Student: The target is a cupredoxin domain-containing protein from Alphaproteobacteria: MAFGVCAAWAADTVTVSQSRRVFDPPQIDIVRGTTVRFVNDDGRLLHQVYTSSPTFSFDSGEQKPGATVEARFDKPGTFTVLCGIHPKMRLSVTVR

The starting design is an antibody Fv: VH: EVQLQQSGAELVRPGALVKLSCKASGFDLMFFEIHWVKQRPEQGLELIGWIITGPGRAIYDPKFQDKASITADTSSNTAYLQLSSLTSEDTAVYYCARLTERSYDYWGQGTTLTVSS VL: DIKMTQSPSSMSASLGESVTITCKASRDISDYLSWYQQKPWKSPKTLIYYADKLEDGVPSRFSGSGSGQDYSLTISSLESDDTATYYCLQYDEFPWTFGSGTKLELK

The two are predicted to dock like this:
């Protein structure tokens, strides 16, 4: 698999971990229609996953430890995904 | 030239409902979280919650879950705090503030709410 | 919820002196702590973020320090304009919680 290219094959899913107050990986490169699966792997911390832009917005609300949130990225562009609780946490999502 | 302009002081009766506003200028509300903070002399500062205007979802401190409703309107670049079932405990100054990756960099001037019979 | 214990609750000091205000968190907050200044009848203003980072436009006589559970704000070379209430805020664990404040008056 080429780096950063998410197959639109069977699952269409890319997983991003939230651990130690960071998104891992901190950037992903996907094709439109990909679902990104956000997993809170920070044993006791609440997190949140959101993006806010003119073309696409979503917000998980409270994301408890161990919780999984999915968001489908259907629009091309570059989106910044953030945690509302930990302002330094950011993920860059490029959608082709 | 960033500003958060809050609505004027309110004097209301117990049991009433009030909607406070926070109008942003100099930036697009869509790209920032707007937080609401309550201040009483004896209890200091308390976070009520925040909103992210794109999705329009608010997050609340549990103490305010049944008291407050935070909304925003991107077309008017304005955030709102609605408080319901008002009691004397709701008498306070209410601030809106813009969050950045660092901290709150701009605060509104505050709105004084007085709940009196 | 994380309890923030701020001390002292009030203090008086003379022009040119140095003062230190402390906040203790009930749990390790990993430097997710900010300091605010609120002058009478005004909105709060950020002084320090992430424990020790000075906000743009804030005089360097304000400094933050600490780690883990124990944090301090130091104001050196006090000026009359420093009369204010100072608050800490932890923003590591939700809900975010403020310290109870420190009222500083200049003699």
């Amino acid at each position: 698999m080429a780096f950063g290219v998410c197959a639109a094959w069977a699952a269409d899913t890319v997983t991003v971990s939230q651990s130690r107050r960071v998104f891992d990986p901190p950037q992903i490169d996907i094709v439109r229609g990909t679902t990104v699966r956000f997993v809170n792997d920070d044993g006791r911390l609440l997190h949140q996953v959101y993006t806010s832009s003119p073309t696409f917005s979503f917000d998980s609300g409270e994301q408890k430890p161990g919780a999984t949130v999915e968001a489908r990225f259907d629009k091309p562009g570059t989106f910044t995904v953030l945690c509302g609780i930990h302002p330094k946490m950011r993920l860059s999502v490029t959608v082709r | 030239e960033v500003q958060l302009q809050q609505s004027g002081a309110e004097l209301v009766r117990p049991g009433a409902l009030v909607k406070l506003s926070c109008k942003a200028s100099g930036f697009d509300l869509m790209f920032f979280e707007i937080h609401w903070v309550k201040q009483r002399p004896e209890q200091g500062l308390e976070l009520i919650g925040w909103i992210i205007t794109g999705p329009g979802r608010a997050i609340y401190d549990p103490k305010f879950q049944d008291k407050a409703s935070i909304t925003a309107d991107t077309s008017s670049n304005t955030a709102y705090l609605q408080l319901s079932s008002l009691t004397s405990e709701d008498t306070a100054v209410y601030y809106c503030a813009r969050l950045t990756e660092r901290s709150y960099d701009y605060w509104g001037q505050g709105t004084t709410l007085t709940v009196s019979s | 919820d994380i309890k923030m214990t701020q001390s002292p609750s009030s203090m008086s000091a003379s022009l040119g002196e140095s003062v230190t205000i402390t906040c203790k968190a009930s749990r390790d907050i990993s430097d997710y702590l900010s300091w605010y200044q609120q002058k009478p009848w005004k909105s709060p203003k950020t002084l320090i973020y992430y424990a020790d980072k000075l906000e743009d436009g804030v005089p360097s006589r304000f400094s933050g320090s600490g780690s883990g559970q124990d944090y301090s704000l130091t104001i050196s070379s006090l000026e009359s304009d420093d009369t204010a209430t100072y608050y800490c805020l932890q923003y590591d664990e939700f809900p975010w919680t403020f310290g109870s404040g420190t009222k500083l008056e200049l003699k």

How does it sit?

Tutor: The structures are predictions, and every change in binding is a computer model's judgment of them. Numbering runs sequentially along each chain; antibody residues carry HC (heavy) or LC (light), and the others are the target's.

HC CDR-H1 and CDR-H2 lie against the target's strands and turn from Tyr50 to Asp59. HC Trp50 and Leu99, with LC Tyr91, Phe94 and Trp96, surround the target loop from Gly84 to Pro87. LC Asp92 forms a salt bridge with target Arg21 and hydrogen bonds with His86.

Student: What does HC Met30→Phe/Pro55→Ile do?

Tutor: It gives a large predicted loss. HC Met30 touched target Ser52 through Pro54, and HC Pro55 rested on Ser52 and Ser57 through Asp59. The variant cannot be placed reliably, and either substitution could be responsible.

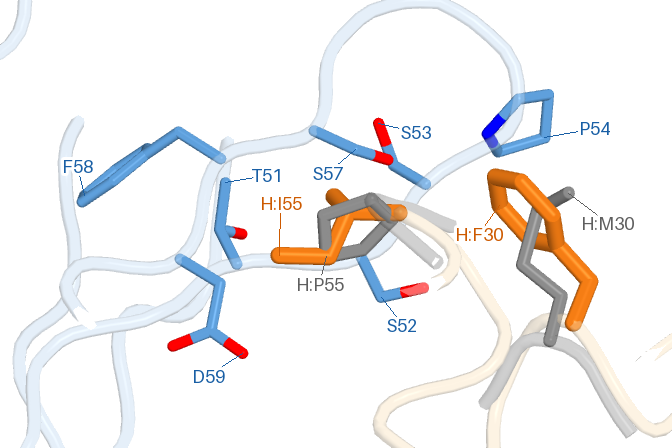
HC Met30→Phe/Pro55→Ile overlaid on the parent pose near target Ser52, Pro54 and Asp59, with old side chains gray, new ones orange and target residues blue. Dashes in these pictures mark polar contacts in a single prediction; the text follows the consensus of the predictions, so the two can differ.

Student: And HC Met30→Ile/LC Ser30→Tyr?

Tutor: The modelled interface improves, making this the parent sequence. HC Ile30 keeps the backbone hydrogen bond to target Ser52 and the packing on Ser53 and Pro54. LC Tyr30 loses serine's hydrogen bond to Arg21 but still lies against it, as aromatic rings often do with arginine. Salt bridges also appear from HC Arg57 to Asp59 and HC Glu101 to Arg90. Neither substitution can be credited alone.

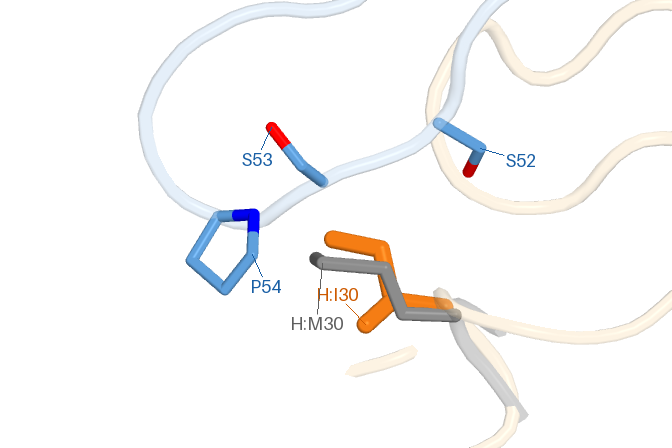
HC Met30→Ile beside target Ser52, Ser53 and Pro54.

Student: What about HC Pro55→Glu?

Tutor: The calculation strongly disfavors it. Proline sat against target Ser57 and Asp59; glutamate yields no dependable pose. Charge repulsion from Asp59, or losing proline's rigidity, may explain this.

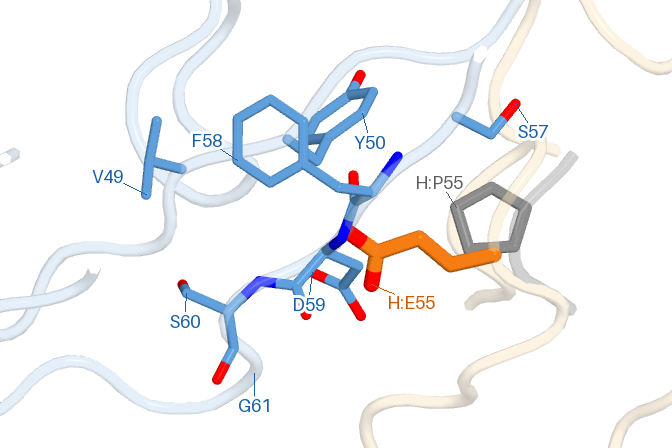
HC Pro55→Glu overlaid on the parent pose near target Ser57 and Asp59.

Student: HC Leu99→Tyr/LC Tyr32→Phe?

Tutor: That is a much poorer predicted binder. HC Leu99 touched target Pro87, and LC Tyr32 lay against Arg21 and His86. With the placement now uncertain, I cannot separate the added bulk from the missing hydroxyl.

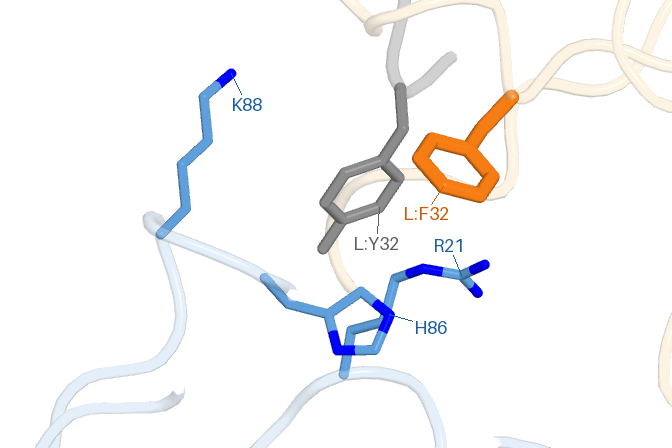
LC Tyr32→Phe near target Arg21, His86 and Lys88.

Student: How does HC Phe31→Asn/Ile52→Met fare?

Tutor: The modelled interface deteriorates sharply, leaving no trustworthy pose. HC Phe31 covered target Pro54, and HC Ile52 met Tyr50. A small polar residue and a more flexible one may preserve those nonpolar contacts poorly.

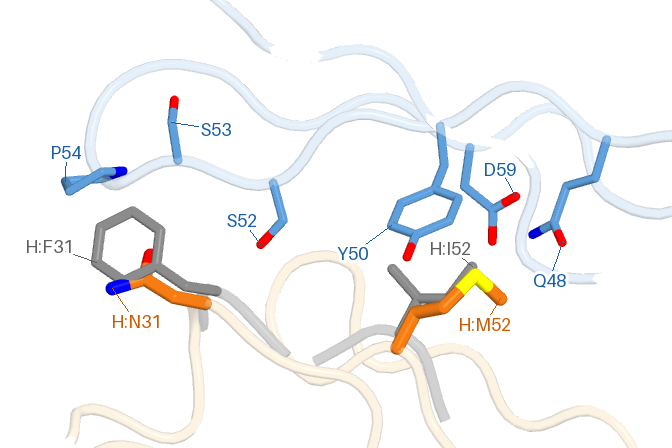
HC Phe31→Asn/Ile52→Met near target Tyr50 and Pro54.

Student: HC Gly54→Asp?

Tutor: It is computed to be very unfavorable. Glycine's backbone hydrogen-bonded to target Ser52, whereas the variant finds no convincing position. This close approach may leave no room for a side chain.

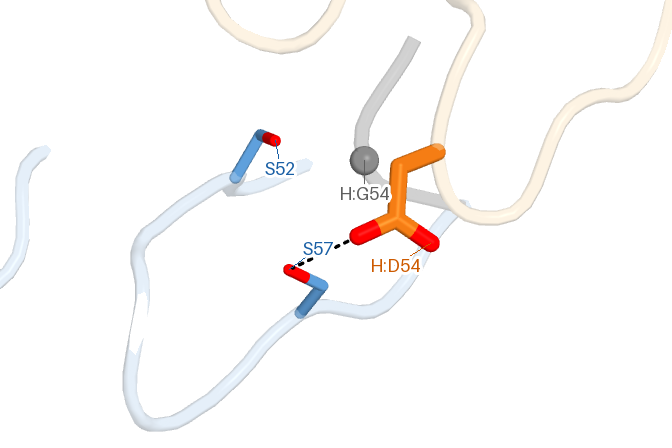
HC Gly54→Asp near target Ser52 and Ser57.

Student: What happens with LC Tyr91→Arg?

Tutor: There is a predicted loss. Tyrosine packed against target Pro87, while arginine only grazes Ile85, His86 and Pro87. A flat ring probably suits proline's nonpolar surface better than a flexible, charged chain.

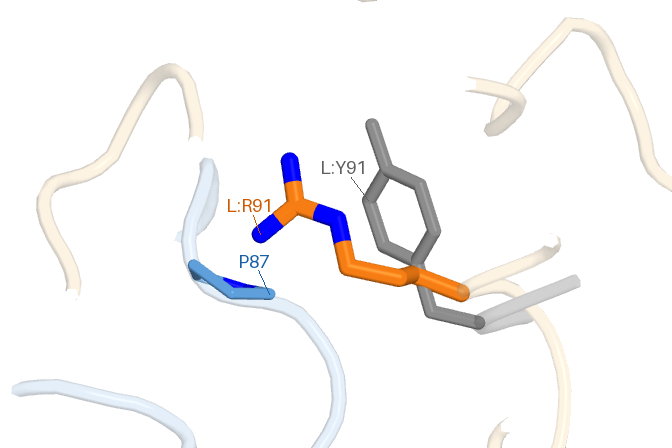
LC Tyr91→Arg beside target Pro87.

Student: And LC Asp92→Glu?

Tutor: It is heavily disfavored by the calculation, with no reliable pose. Aspartate paired with target Arg21 while its backbone bonded to His86. Glutamate keeps the charge, so side-chain length appears to matter.

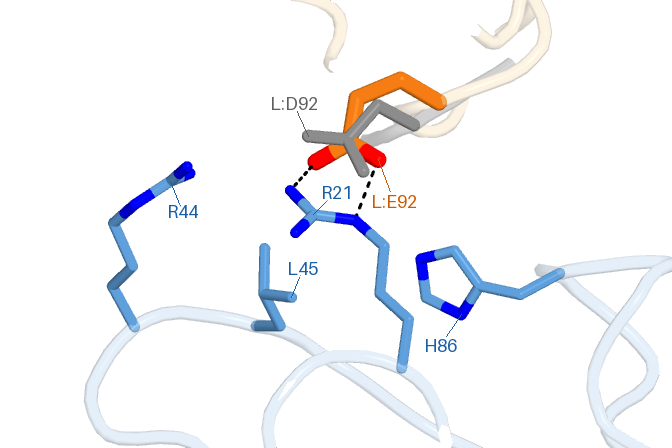
LC Asp92→Glu near target Arg21 and His86.

Student: HC Arg57→Ile?

Tutor: Predicted binding is essentially unchanged, so the parent sequence stays. Isoleucine still touches target Asp59 but gives up the salt bridge and the Gly61 contact, suggesting that this charge pair is dispensable.

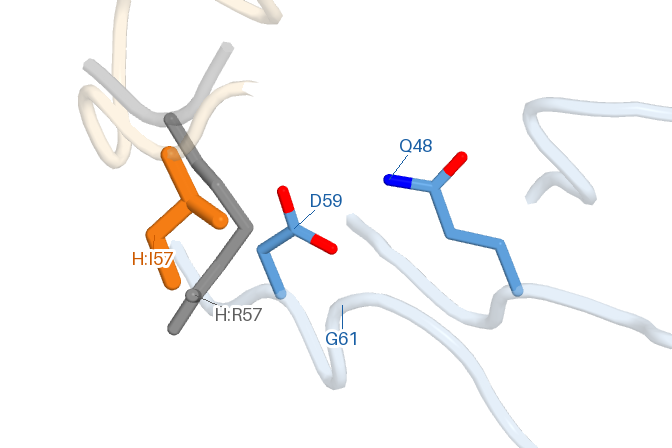
HC Arg57→Ile near target Asp59 and Gly61.

Student: What about HC Glu101→Ser?

Tutor: It brings a predicted gain and joins the parent sequence. The salt bridge to target Arg90 disappears, and serine only brushes Pro87 and Lys88. The contacts do not explain the gain, though exposed salt bridges often contribute little.

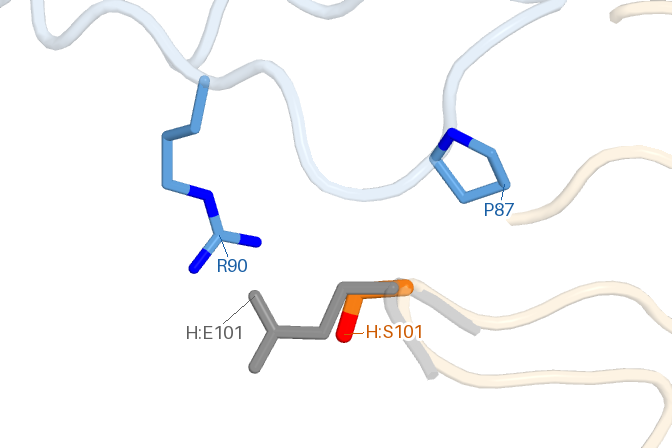
HC Glu101→Ser near target Pro87 and Arg90.

Student: HC Ser101→Leu/LC Asp92→Ser?

Tutor: The predicted loss is large, and the pose uncertain. HC Ser101 made little contact, whereas LC Asp92 engaged target Arg21 and His86. Removing that carboxylate is the likelier cause, but leucine may contribute.

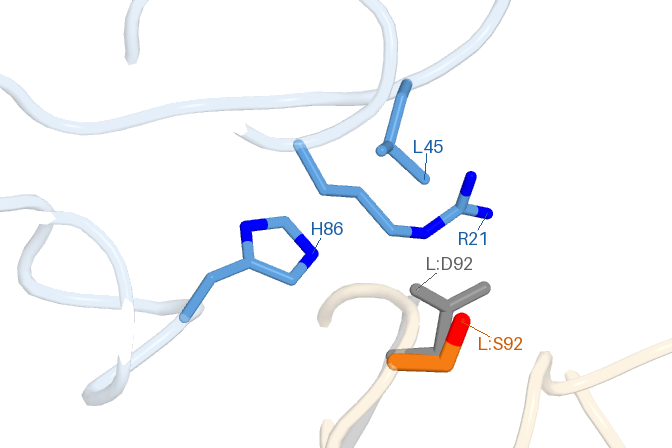
LC Asp92→Ser overlaid on the parent pose near target Arg21 and His86.

Student: How about HC Glu33→Gln?

Tutor: This is a better predicted binder and becomes the parent sequence. Glutamine keeps the hydrogen bond to target Tyr50 and adds one to the Gly84 backbone. Its amide can donate to a carbonyl, which charged glutamate cannot; removing the charge may itself help.

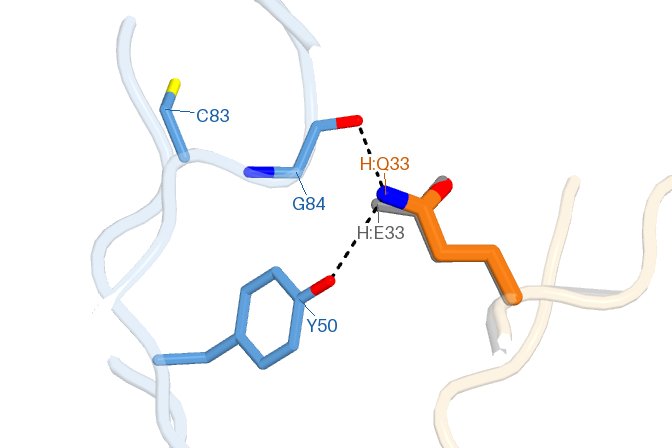
HC Glu33→Gln beside target Tyr50 and Gly84.

Student: HC Trp50→Leu?

Tutor: The modelled interface deteriorates greatly. Tryptophan hydrogen-bonded to target Gln48 and covered Gly84 and Ile85; leucine scarcely reaches Gln48 and Gly84. HC Gly54 also loses its bond to Ser52, so the large ring may position the surrounding loop.

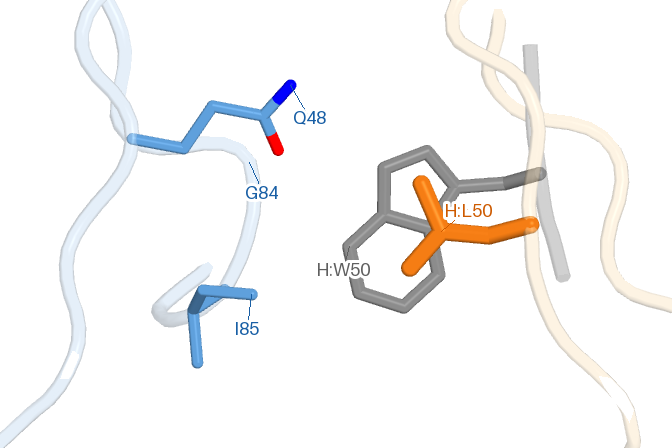
HC Trp50→Leu near target Gln48, Gly84 and Ile85.

Student: And HC Pro55→Leu/LC Phe94→Asn?

Tutor: The pair is computed to be highly unfavorable, without a credible pose. It replaces the proline on the target strand and the ring against target Leu46 and Ile85. Asparagine should suit that greasy patch poorly, but its effect is not isolated.

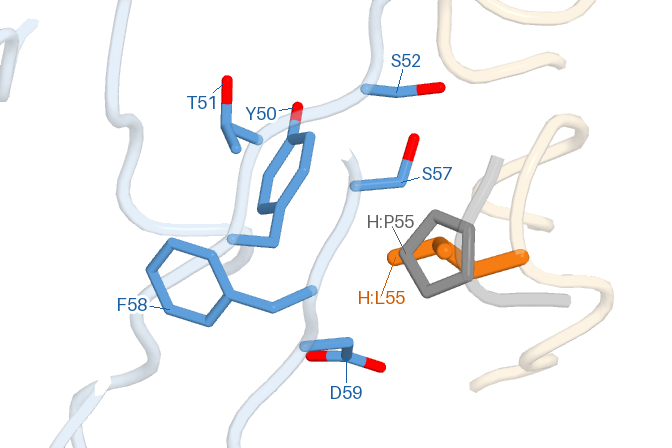
HC Pro55→Leu near target Ser52, Ser57, Phe58 and Asp59.

Student: HC Gly54→Phe/LC Tyr50→Arg?

Tutor: The calculation disfavors this strongly and gives no firm placement. HC Gly54 bonded to target Ser52, while LC Tyr50 lay along Lys88 and bonded to its backbone. Crowding at the former and like charges at the latter are both plausible.

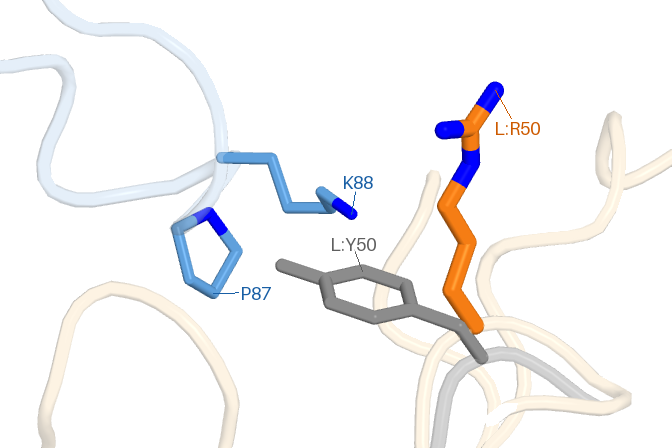
LC Tyr50→Arg near target Pro87 and Lys88.

Student: What does HC Pro55→Gln do?

Tutor: It makes a far poorer predicted binder. Glutamine still touches target Ser57 through Asp59, but no longer Ser52, and the HC Gly54 hydrogen bond and HC Arg57 salt bridge vanish. Since a neutral replacement also suffers, proline's shape probably matters beyond any charge effect.

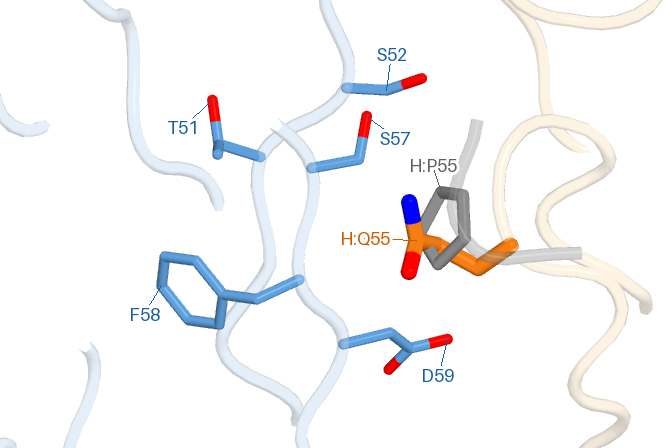
HC Pro55→Gln near target Ser52, Ser57, Phe58 and Asp59.

Student: HC Gln33→Pro/Arg57→Ser?

Tutor: The calculation favors it, and both substitutions enter the parent sequence. HC Pro33 gives up glutamine's hydrogen bonds and only skims target Tyr50. HC Ser57 hydrogen-bonds to Asp59 in place of the salt bridge. HC Phe31 now reaches Ser53, and HC Ile52 reaches Gln48 and Asp59. Smaller side chains may let the loops settle closer, though their separate effects are unknown.

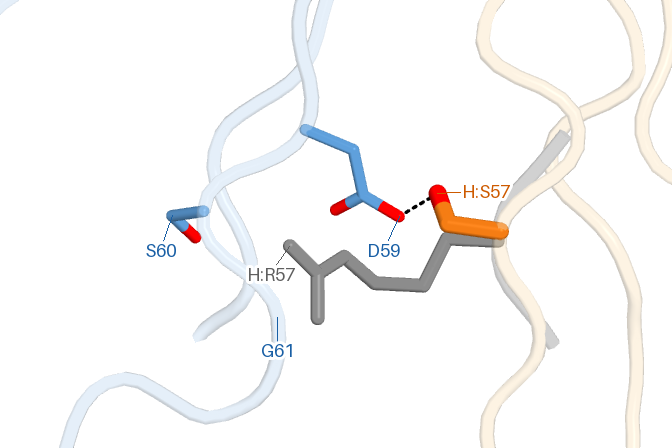
HC Arg57→Ser near target Asp59 and Gly61.

Student: And HC Leu99→Tyr/LC Tyr32→Lys?

Tutor: A large predicted loss follows, with no dependable pose. Lysine replaces a ring lying against target Arg21, His86 and Lys88, where positive charge may be repelled. HC Leu99→Tyr, beside Pro87, appears in both disfavored designs that change LC Tyr32, so it is also suspect.

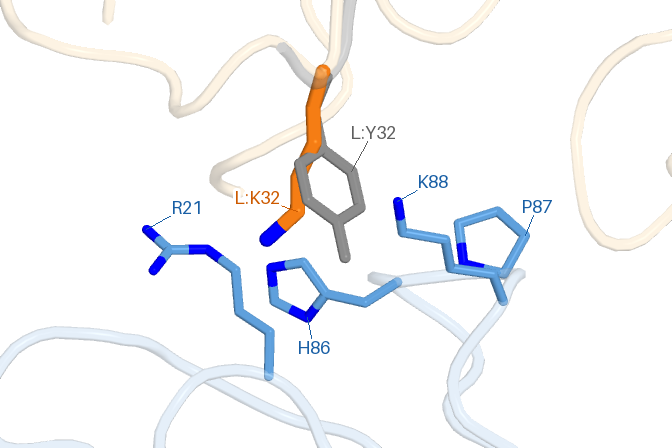
LC Tyr32→Lys overlaid on the parent pose near target Arg21, His86 and Lys88.

Student: Which design is best overall?

Tutor: The one carrying HC Met30→Ile/Glu33→Pro/Arg57→Ser/Glu101→Ser and LC Ser30→Tyr. It is a far better predicted binder than the start, with a confidently modelled interface: VH: EVQLQQSGAELVRPGALVKLSCKASGFDLIFFPIHWVKQRPEQGLELIGWIITGPGSAIYDPKFQDKASITADTSSNTAYLQLSSLTSEDTAVYYCARLTSRSYDYWGQGTTLTVSS VL: DIKMTQSPSSMSASLGESVTITCKASRDIYDYLSWYQQKPWKSPKTLIYYADKLEDGVPSRFSGSGSGQDYSLTISSLESDDTATYYCLQYDEFPWTFGSGTKLELK

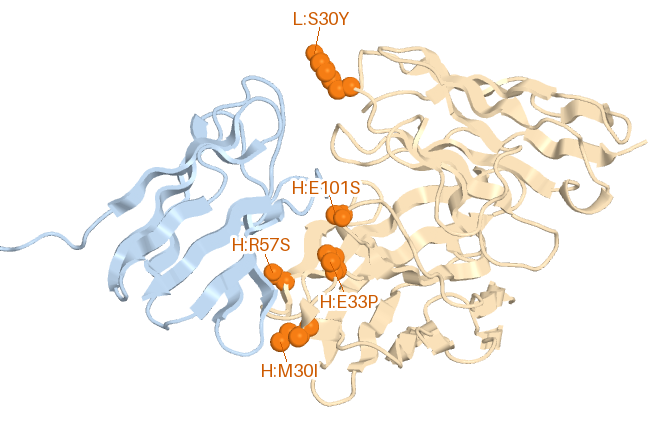
The whole final complex, with the target pale blue, the antibody pale orange and side chains that differ from the start as orange spheres.

Student: So what does this target want from a binder?

Tutor: The predictions favor aromatic and nonpolar cover over its Gly84 to Pro87 loop, especially from HC Trp50 and LC Tyr91. They favor a short acid, LC Asp92, at target Arg21 and His86, and the compact HC Gly54 and Pro55 along the strands at Ser52 and Ser57 through Asp59.

HC Phe31, Ile52 and Leu99 and LC Tyr32, Tyr50 and Phe94 also look worth keeping, although they change only in pairs. The favored design has uncharged residues at HC 33, 57 and 101, small at the latter two, with isoleucine at HC 30 and tyrosine at LC 30.

The predictions argue against replacing that glycine or proline, shrinking HC Trp50, lengthening LC Asp92, or swapping aromatic rings for positive charges near target Pro87 and Lys88. Salt bridges to target Asp59 and Arg90 appear unnecessary.